The target was a PsbP C-terminal domain-containing protein from Verrucomicrobiota, possibly a single domain of a longer chain.

Target sequence: MIPKVLSPLLVLLLWLTSGNALQAGKLSFSNGRFSVEIPAGWKQSSIKGESSALLQFDAPGGSGSFSAYQLPVVKERKADLEGTLTAWIRAFEKAGLKLSAKVQSQKQENFDGKPAIFGVVPVEATAQGVAVRFTYYLVLIDAKDSVILMQAALPRPLTPELQKDALSIIQSFREKSPGS

The site combined a helical face, running from G83 to A95, with nearby strands and loops. The helix offered small alanines, the aromatic W88 and F92, and the positively charged R90 and K94. Beside it lay Y69, L71 and P72, and a mostly polar loop that included I47, E50, S51 and S52.

The starting design was a 74-residue minibinder: MYIFFLTEEEAKKLFEALEKNKKFKLIDMEKSDGSFYFVTFEDDDGNRFLLFLHGGYYAVFASNPKLFKKLLSQ

Predicted structure:
């Protein structure tokens, strides 16, 4: 009796589905140009593909999230990171996310040596009569021909573990060197 | 909210679809001095679409991504 042989297409499909379902670790986006490191326990969100997010992950416990976007920049204009942050916060307000404390922001160059702004945006919304409180970590990074926006939504009260995870993802940001 | 970046053509198509659809009402419009421009539509069910232009970006913040995709595919 000849044993059943698995088709190469079936093996390939199993590899593709396995690769998409449990990706923690170094993840690349924008055709491999950029990367972050996703901690163990974070899962690709079920809403992946329902937005323009290039990365979309849910924290352990399901309340927090991380997402990454690439914003095109007009090539002959300098990126306006402060203006973009202001517009993004204004969009949050128009979406019904009330600022619940003072926004804190800081210019930084510790995101792979790129000009950046890091914003801490505490918000509150009402969902079915109940206040829901989040703190957003927003990082806008000037990659010259685009702006990278990283967004972590963290439920309040912030746990030290979730805060540490969100910061580690954001701080792991790298751009692949053109000569590498 | 779900965030979508659009081409100029997609943004025009979406704006026209929302403007022509009697279920949607324009509930807010805001211009800043060249920094950004927002237009907000809301339907009878409370679904909101915030369309904006900032720094050459066309973007939509949508409360209902399935309805958003349906509007663009029409």
């Amino acid at each position: 009796m000849i044993p059943k042989v698995l088709s190469p297409l079936l093996v390939l499909l199993l590899w593709l589905t396995s690769g998409n379902a449990l990706q923690a670790g170094k993840l690349s986006f924008s055709n491999g140009r950029f990367s972050v490191e996703i901690p163990a326990g974070w899962k690709q969100s079920s809403i992946k593909g329902e937005s323009s997010a290039l990365l979309q992950f849910d924290a352990p416990g399901g309340s927090g999230s991380f997402s990454a976007y690439q914003l095109p920049v007009v090539k002959e204009r300098k990126a306006d990171l402060e203006g973009t942050l202001t517009a993004w916060i204004r969009a949050f307000e128009k979406a019904g996310l009330k600022l619940s404390a003072k926004v804190q922001s800081q210019k930084q160059e510790n995101f792979d040596g790129k000009p950046a702004i890091f914003g801490v945006v505490p918000v509150e919304a009402t969902a079915q009569g109940v206040a829901v409180r989040f703190t957003y970590y927003l990082v806008l990074i000037d990659a010259k021909d685009s702006v990278i926006l990283m967004q972590a939504a963290l439920p309040r009260p912030l746990t030290p573990e979730l805060q540490k995870d969100a910061l580690s993802i954001i701080q792991s940001f790298r751009e692949k060197s053109p000569g590498s | 909210m779900y965030i979508f970046f659009l081409t100029e053509e997609e943004a025009k198509k979406l704006f026209e679809a929302l403007e022509k659809n009697k279920k949607f009402k324009l509930i807010d419009m805001e211009k800043s001095d060249g920094s950004f421009y927002f237009v907000t539509f809301e339907d009878d069910d409370g679904n909101r679409f915030l369309l904006f232009l900032h720094g050459g970006y066309y973007a939509v913040f949508a409360s209902n991504p399935k309805l958003f995709k349906k509007l663009l595919s029409q």

Its first strand ran along that loop, with backbone hydrogen bonds to the target's S52, while the rest of its sheet covered the helix. All structures and outcomes here were computed, with each effect coming from a comparison of predicted interfaces and none from measurement. Every swap below refers to a binder position.

## Candidate 1: Y2A/E30T

After Y2A/E30T, predicted binding deteriorated relative to the starting design, and the pair was dropped. The binder's Y2 had rested against the target's I47, E50 and S51, and its E30 had formed salt bridges with R90 and K94. Alanine removed a ring and threonine removed a charge, so either could have mattered. The variant could not be placed reliably on the target.

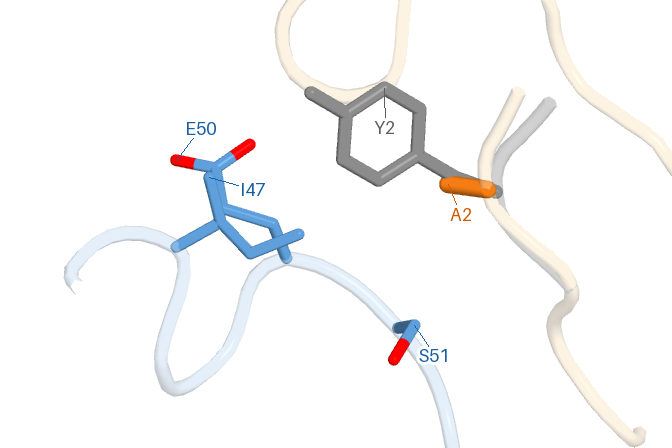
Y2A near the target's I47, E50 and S51, with the old side chain in gray, the new one in orange and target residues in blue. Here and below, any dashes link polar atoms that lie close in one sampled model; the text goes by what most predictions agree on, which may be fewer bonds.

## Candidate 2: Y2K/P65G

Against the starting design, the Y2K/P65G variant was probably the weaker binder, and it was set aside. The binder's Y2 and P65 had both touched the target's E50. Lysine might in principle pair with that glutamate, but no dependable bound structure emerged. Replacing two rigid residues with flexible ones may have loosened the fit against the loop.

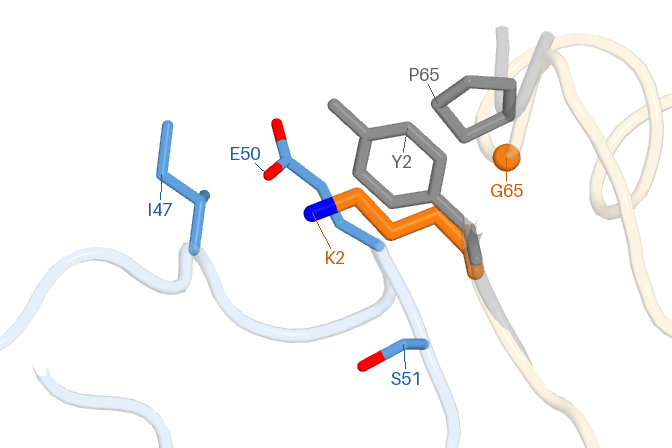
Y2K/P65G beside the target's I47, E50 and S51.

## Candidate 3: F4I/Y57F

The F4I/Y57F variant was predicted to bind more tightly than the starting design, and it became the best design so far. The binder's I4 kept contact with the target's S51 but not E50, and F57 kept P72 but not L71. Meanwhile the binder's M1 settled against the target's F92 and L97, its backbone hydrogen bonding to Y136. That new anchoring may have outweighed the packing lost here and at binder positions 2, 5 and 50, though neither swap could be credited alone.

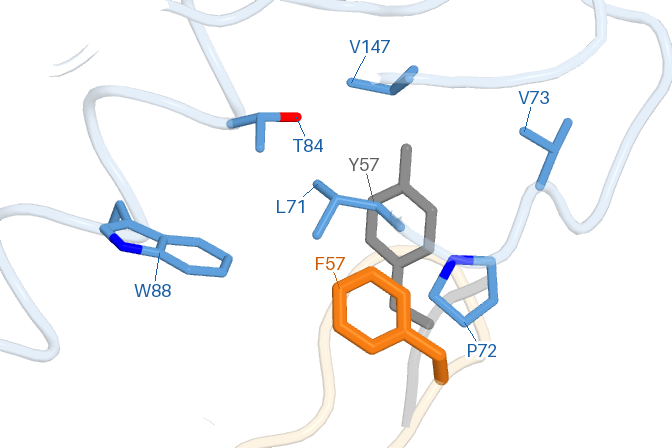
Y57F among the target's L71, P72, V73, T84, W88 and V147.

## Candidate 4: F5Y/H54F

The predicted affinity of F5Y/H54F came out far behind the best design so far, and the pair was discarded. The binder's F5 had lain against the target's S52, Y69, L71 and P72, while H54 had hydrogen bonded to T84. Tyrosine added a hydroxyl by a largely nonpolar patch, and phenylalanine could not make histidine's hydrogen bond. With the variant's placement uncertain, both remained possible causes.

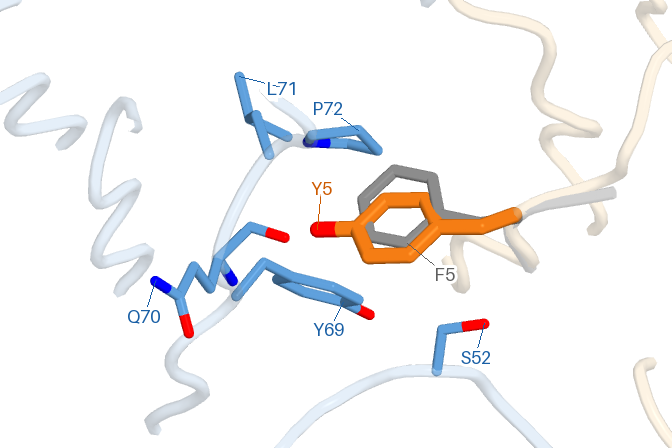
F5Y with the target's S52, Y69, Q70, L71 and P72.

## Candidate 5: L50V

With L50V applied, predicted binding was greatly enhanced, and the swap was carried forward. The binder's L50 had touched the target's A91 and K94. V50 kept both and also met A95, while the binder's F38 gained contact with A87. Valine is shorter than leucine and well suited to strands, so it plausibly let the sheet sit more snugly over the helix's alanines.

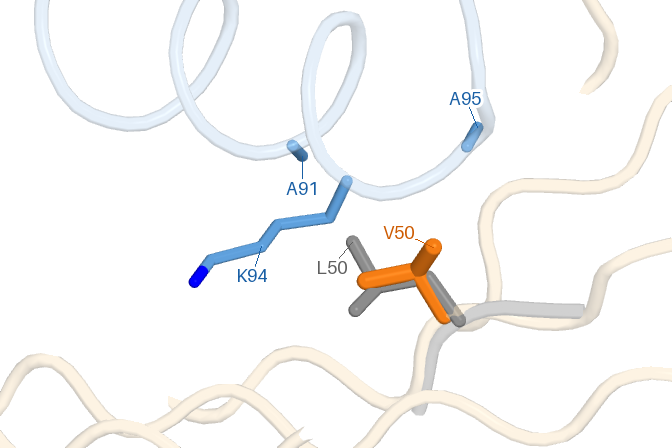
L50V facing the target's A91, K94 and A95.

## Candidate 6: M1L

Modelled binding deteriorated after M1L, so methionine stayed. Like M1, the binder's L1 touched the target's F92, A95 and L97 and made backbone hydrogen bonds to Y136 and Q151. The contacts therefore did not explain the decline. Methionine's unbranched, flexible chain may simply have fitted the space better.

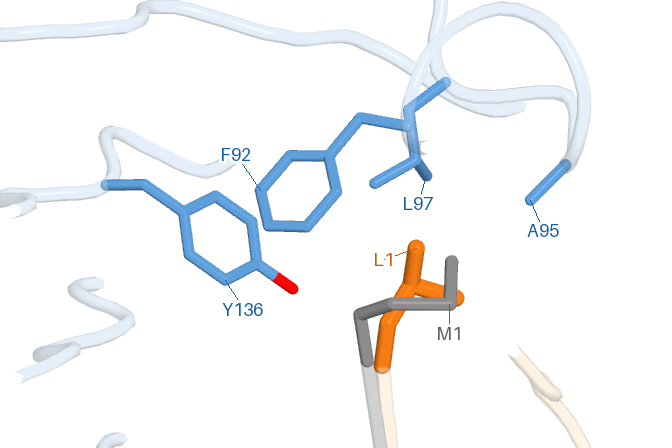
M1L among the target's F92, A95, L97 and Y136.

## Candidate 7: M1W

Versus the best design so far, M1W was predicted to be a much weaker binder, and it was not kept. The binder's W1 touched only the target's A95, giving up F92, L97 and the hydrogen bonds to Y136 and Q151. The backbone of the binder's I3 also lost its bond to the target's Y69, despite some new packing elsewhere. The large ring system seemed unable to occupy methionine's place, disturbing the start of the strand.

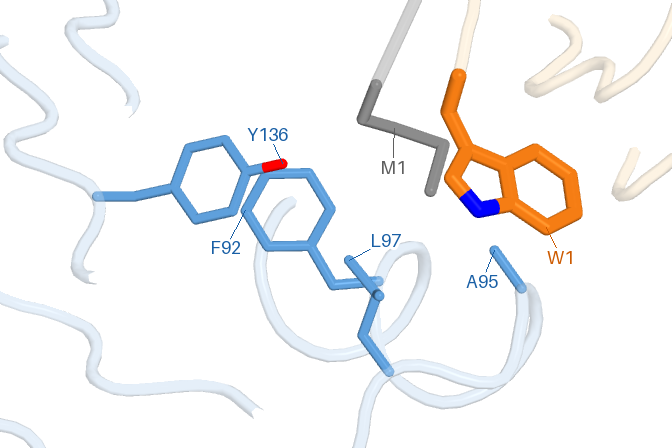
M1W beside the target's F92, A95, L97 and Y136.

## Candidate 8: H54N/K66N

The H54N/K66N variant was expected to bind far less tightly than the best design so far, and it was dropped. The binder's H54 had hydrogen bonded to the target's T84, and K66 had lain against E50. Neither asparagine held a lasting contact, and the binder's R48 lost its bond to the backbone of the target's K94. Asparagine can hydrogen bond, but it may have been too short at either position.

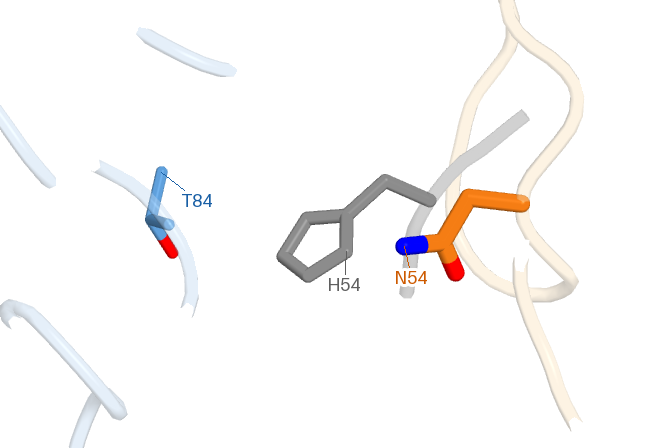
H54N near the target's T84.

## Candidate 9: Y2F/F36Y

The computed affinity of Y2F/F36Y came out about even with the best design so far, which stayed in place. The binder's F2 touched the target's I47 and S51 just as tyrosine had. Its Y36 only grazed A87, where phenylalanine had packed. One ring lost a hydroxyl and the other gained one, and this candidate alone could not distinguish two neutral swaps from two that cancelled.

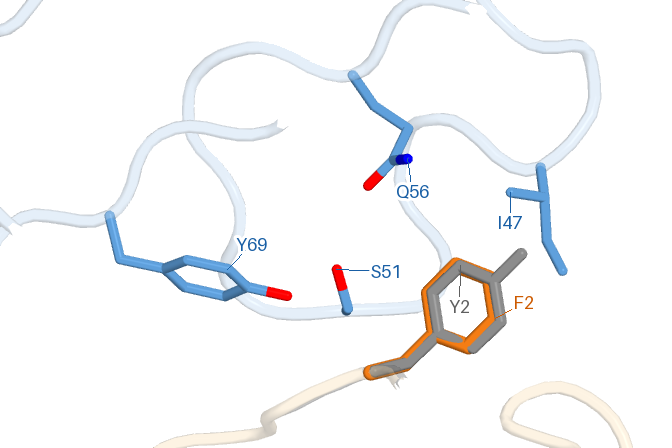
Y2F with the target's I47, S51, Q56 and Y69.

## Candidate 10: I4T/F38Q

With I4T/F38Q applied, binding was presumably much reduced, and neither swap was kept. The binder's I4 had touched the target's S51, and F38 had spanned A87, R90, A91 and K94. An aromatic ring can cover both alanine methyls and the aliphatic stems of arginine and lysine, a job that polar glutamine likely did poorly. However, no trustworthy binding arrangement was found, and threonine's share was unknown.

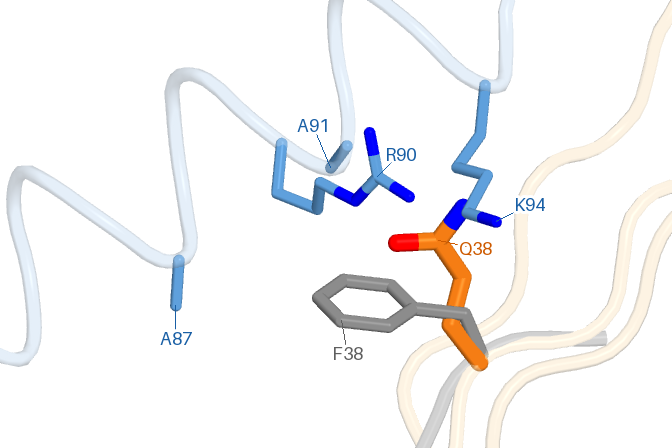
F38Q, laid onto the earlier design's pose, with the target's A87, R90, A91 and K94.

## Candidate 11: F36Y

Predicted binding improved after F36Y alone, making this the best design so far. The contacts gave no clear reason, since the binder's Y36 did not consistently touch the target's A87 as F36 had. Elsewhere, the binder's F5 gained the target's Q70, and F52 picked up A91 as V50 lost it, suggesting a small shift in seating. In hindsight, Y2F had probably cancelled this benefit in candidate 9.

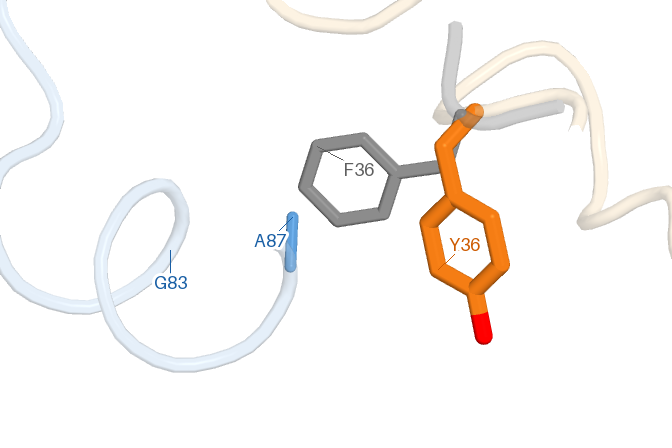
F36Y near the target's G83 and A87.

## Candidate 12: F5E/F52V

The F5E/F52V variant was probably about as good a binder as the best design so far, and it was not adopted. The binder's E5 kept the backbone hydrogen bond to the target's S52 but lost the ring's packing, including that on Y69, L71 and P72. Its V52 only brushed A91, whereas F52 had covered A87 and A91. Among other gains and losses, the binder's Y36 formed a hydrogen bond to the target's T84, which may have helped compensate. Neither ring appeared indispensable.

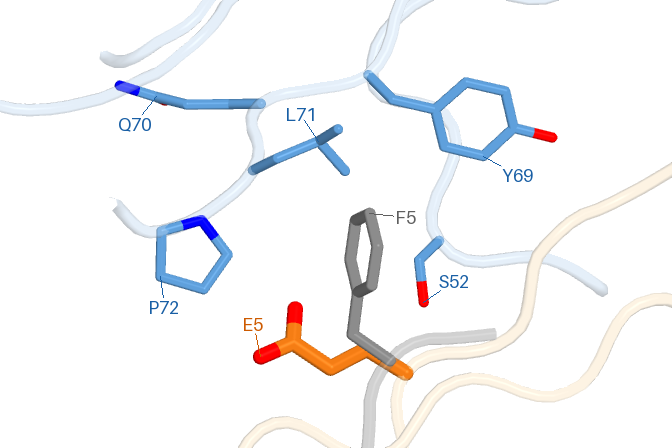
F5E beside the target's S52, Y69, Q70, L71 and P72.

## Candidate 13: I3V/F68Y

The I3V/F68Y variant was predicted to bind more tightly than the best design so far, and both swaps were carried forward. The binder's V3 preserved isoleucine's backbone hydrogen bonds to the target's S52 and Y69 and its packing on Y69 and W88. Position 68 made no persistent target contact with either ring. The only addition was the binder's H54 touching the target's G83, so the cause of the gain remained unclear.

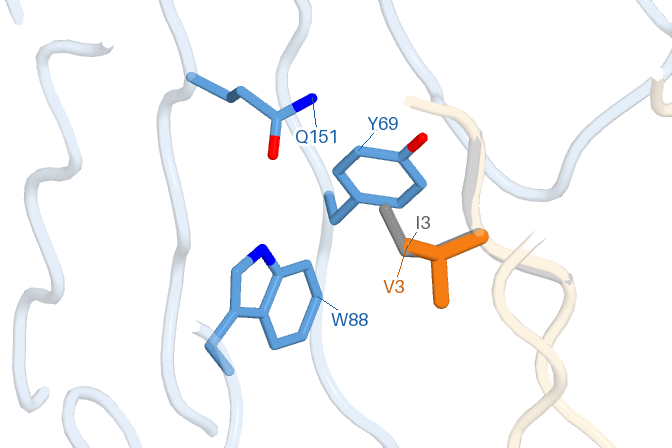
I3V with the target's Y69, W88 and Q151.

## Candidate 14: F57Y/F61N

The predicted affinity of F57Y/F61N came out behind the best design so far, and the pair was set aside. The binder's Y57 kept the target's P72 but lost L71. Its N61 traded packing on W88, A91 and F92 for a hydrogen bond to the A91 backbone, and its M1 lost the bond to Y136. A polar bond was plausibly a poor exchange for covering that aromatic patch, although the swaps were not separated.

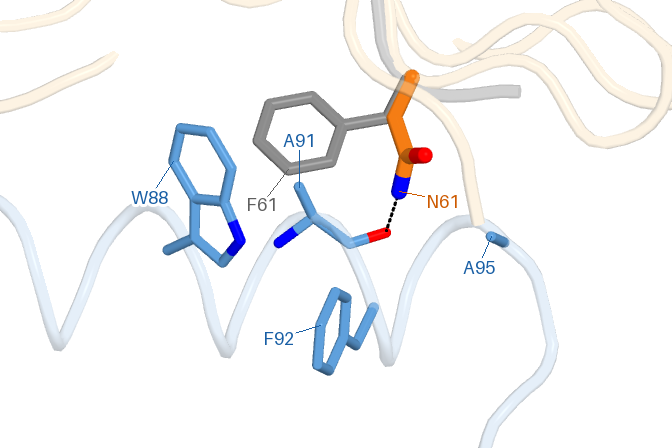
F61N facing the target's W88, A91, F92 and A95.

## Candidate 15: M1I/P65K

With M1I/P65K applied, modelled binding was sharply reduced, and the variant was discarded. The binder's I1 kept the target's F92, L97 and Q151 but lost A95 and the hydrogen bond to Y136. Its K65 still touched E50 but no longer I47, which the binder's Y2 also lost. The result fitted a preference for unbranched methionine at position 1, but removing the rigid proline could have contributed too.

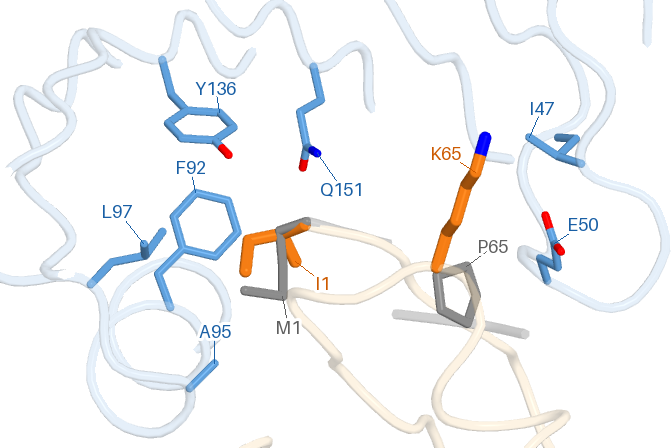
M1I/P65K with the target's I47, E50, F92, A95, L97, Y136 and Q151.

## Candidate 16: S32K/S63T

Computed binding improved after S32K/S63T, and this became the best design so far. Neither serine had held a regular contact with the target, nor did the binder's new K32. Its T63 just reached the target's A95, while its K69 stopped packing against E50. Threonine's extra methyl may have suited the nonpolar end of the helix, but these small changes explained little.

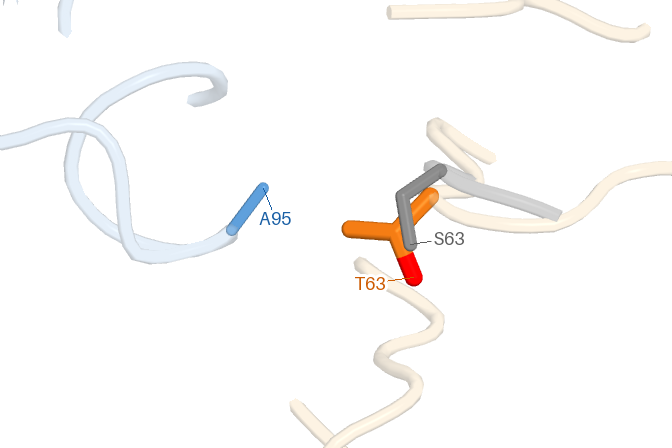
S63T near the target's A95.

## Candidate 17: F38V/P65K

Versus the best design so far, F38V/P65K was probably a far weaker binder, and it was dropped. The binder's F38 had covered the target's A87, R90, A91 and K94, and P65 had touched I47 and E50. The variant had no reliably predicted position on the target. Valine may have been too small to replace the ring, but P65K had also featured in the steep decline of candidate 15.

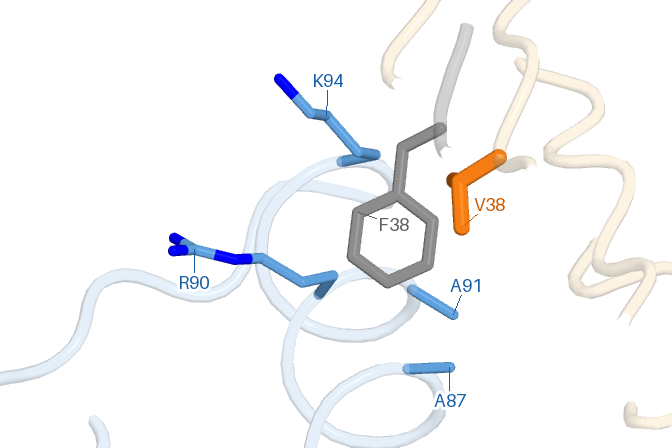
F38V facing the target's A87, R90, A91 and K94.

## Candidate 18: Y2K/V3L

The Y2K/V3L variant was expected to bind much less tightly than the best design so far, and it was not kept. The binder's K2 touched the target's I47 and added S51. Its L3 retained the backbone pairing with S52 and the packing on Y69 and W88, but lost the hydrogen bond to Y69. The binder's M1 also lost its bonds to Y136 and Q151. Either swap may have shifted the strand, at a cost that new packing elsewhere did not repay.

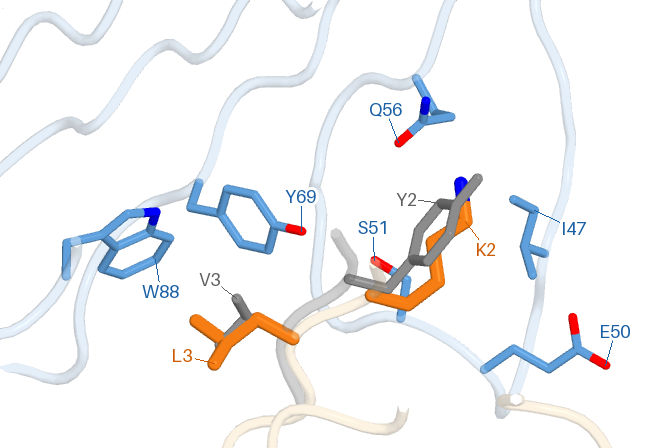
Y2K/V3L with the target's I47, E50, S51, Q56, Y69 and W88.

## The final design

The overall best was candidate 16, which carried I3V/F4I/S32K/F36Y/L50V/Y57F/S63T/F68Y. It was predicted to bind far better than the starting design, with a confidently modelled interface.

Final sequence: MYVIFLTEEEAKKLFEALEKNKKFKLIDMEKKDGSYYFVTFEDDDGNRFVLFLHGGFYAVFATNPKLYKKLLSQ

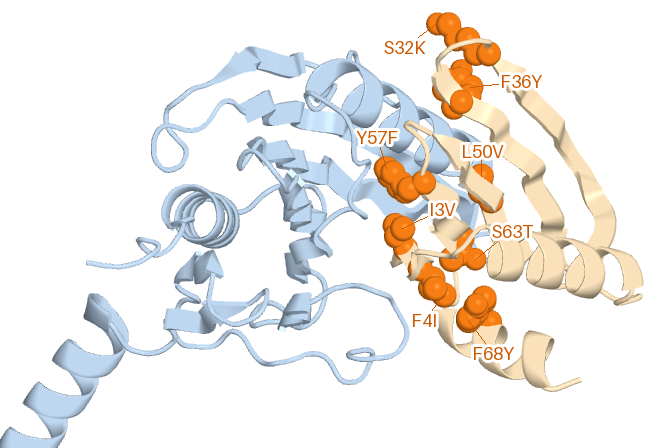
The whole final complex, with the target in pale blue, the binder in pale orange and side chains that differ from the start as orange spheres.

## What the target wanted

The predictions favored a first strand held by backbone hydrogen bonds to the target's S52, Y69, Y136 and Q151. At binder position 1 they favored methionine, tucked against the target's F92, A95 and L97, over leucine and especially tryptophan. Tyrosine at position 2 and a compact, beta-branched valine or isoleucine at position 3 suited this strand.

Over the target's helix, single swaps supported a small hydrophobic valine at binder position 50 and tyrosine at 36. Paired swaps pointed less firmly to aromatic rings at 38, over the target's A87 to K94, and at 61, against W88 and F92. They also supported keeping the binder's H54 for its hydrogen bond to T84, its acidic E30 opposite R90 and K94, and its P65 beside I47 and E50. The binder's F5 and F57 covered the target's L71 and P72, although the rings at 5 and 52 appeared replaceable.

The changes to avoid, on these predictions, were bulky or branched residues at binder position 1, smaller or polar replacements for the rings at 38 and 61, and loss of H54 or P65. Modest swaps that preserved the strand's hydrogen bonds and the nonpolar cover of the helix fared best.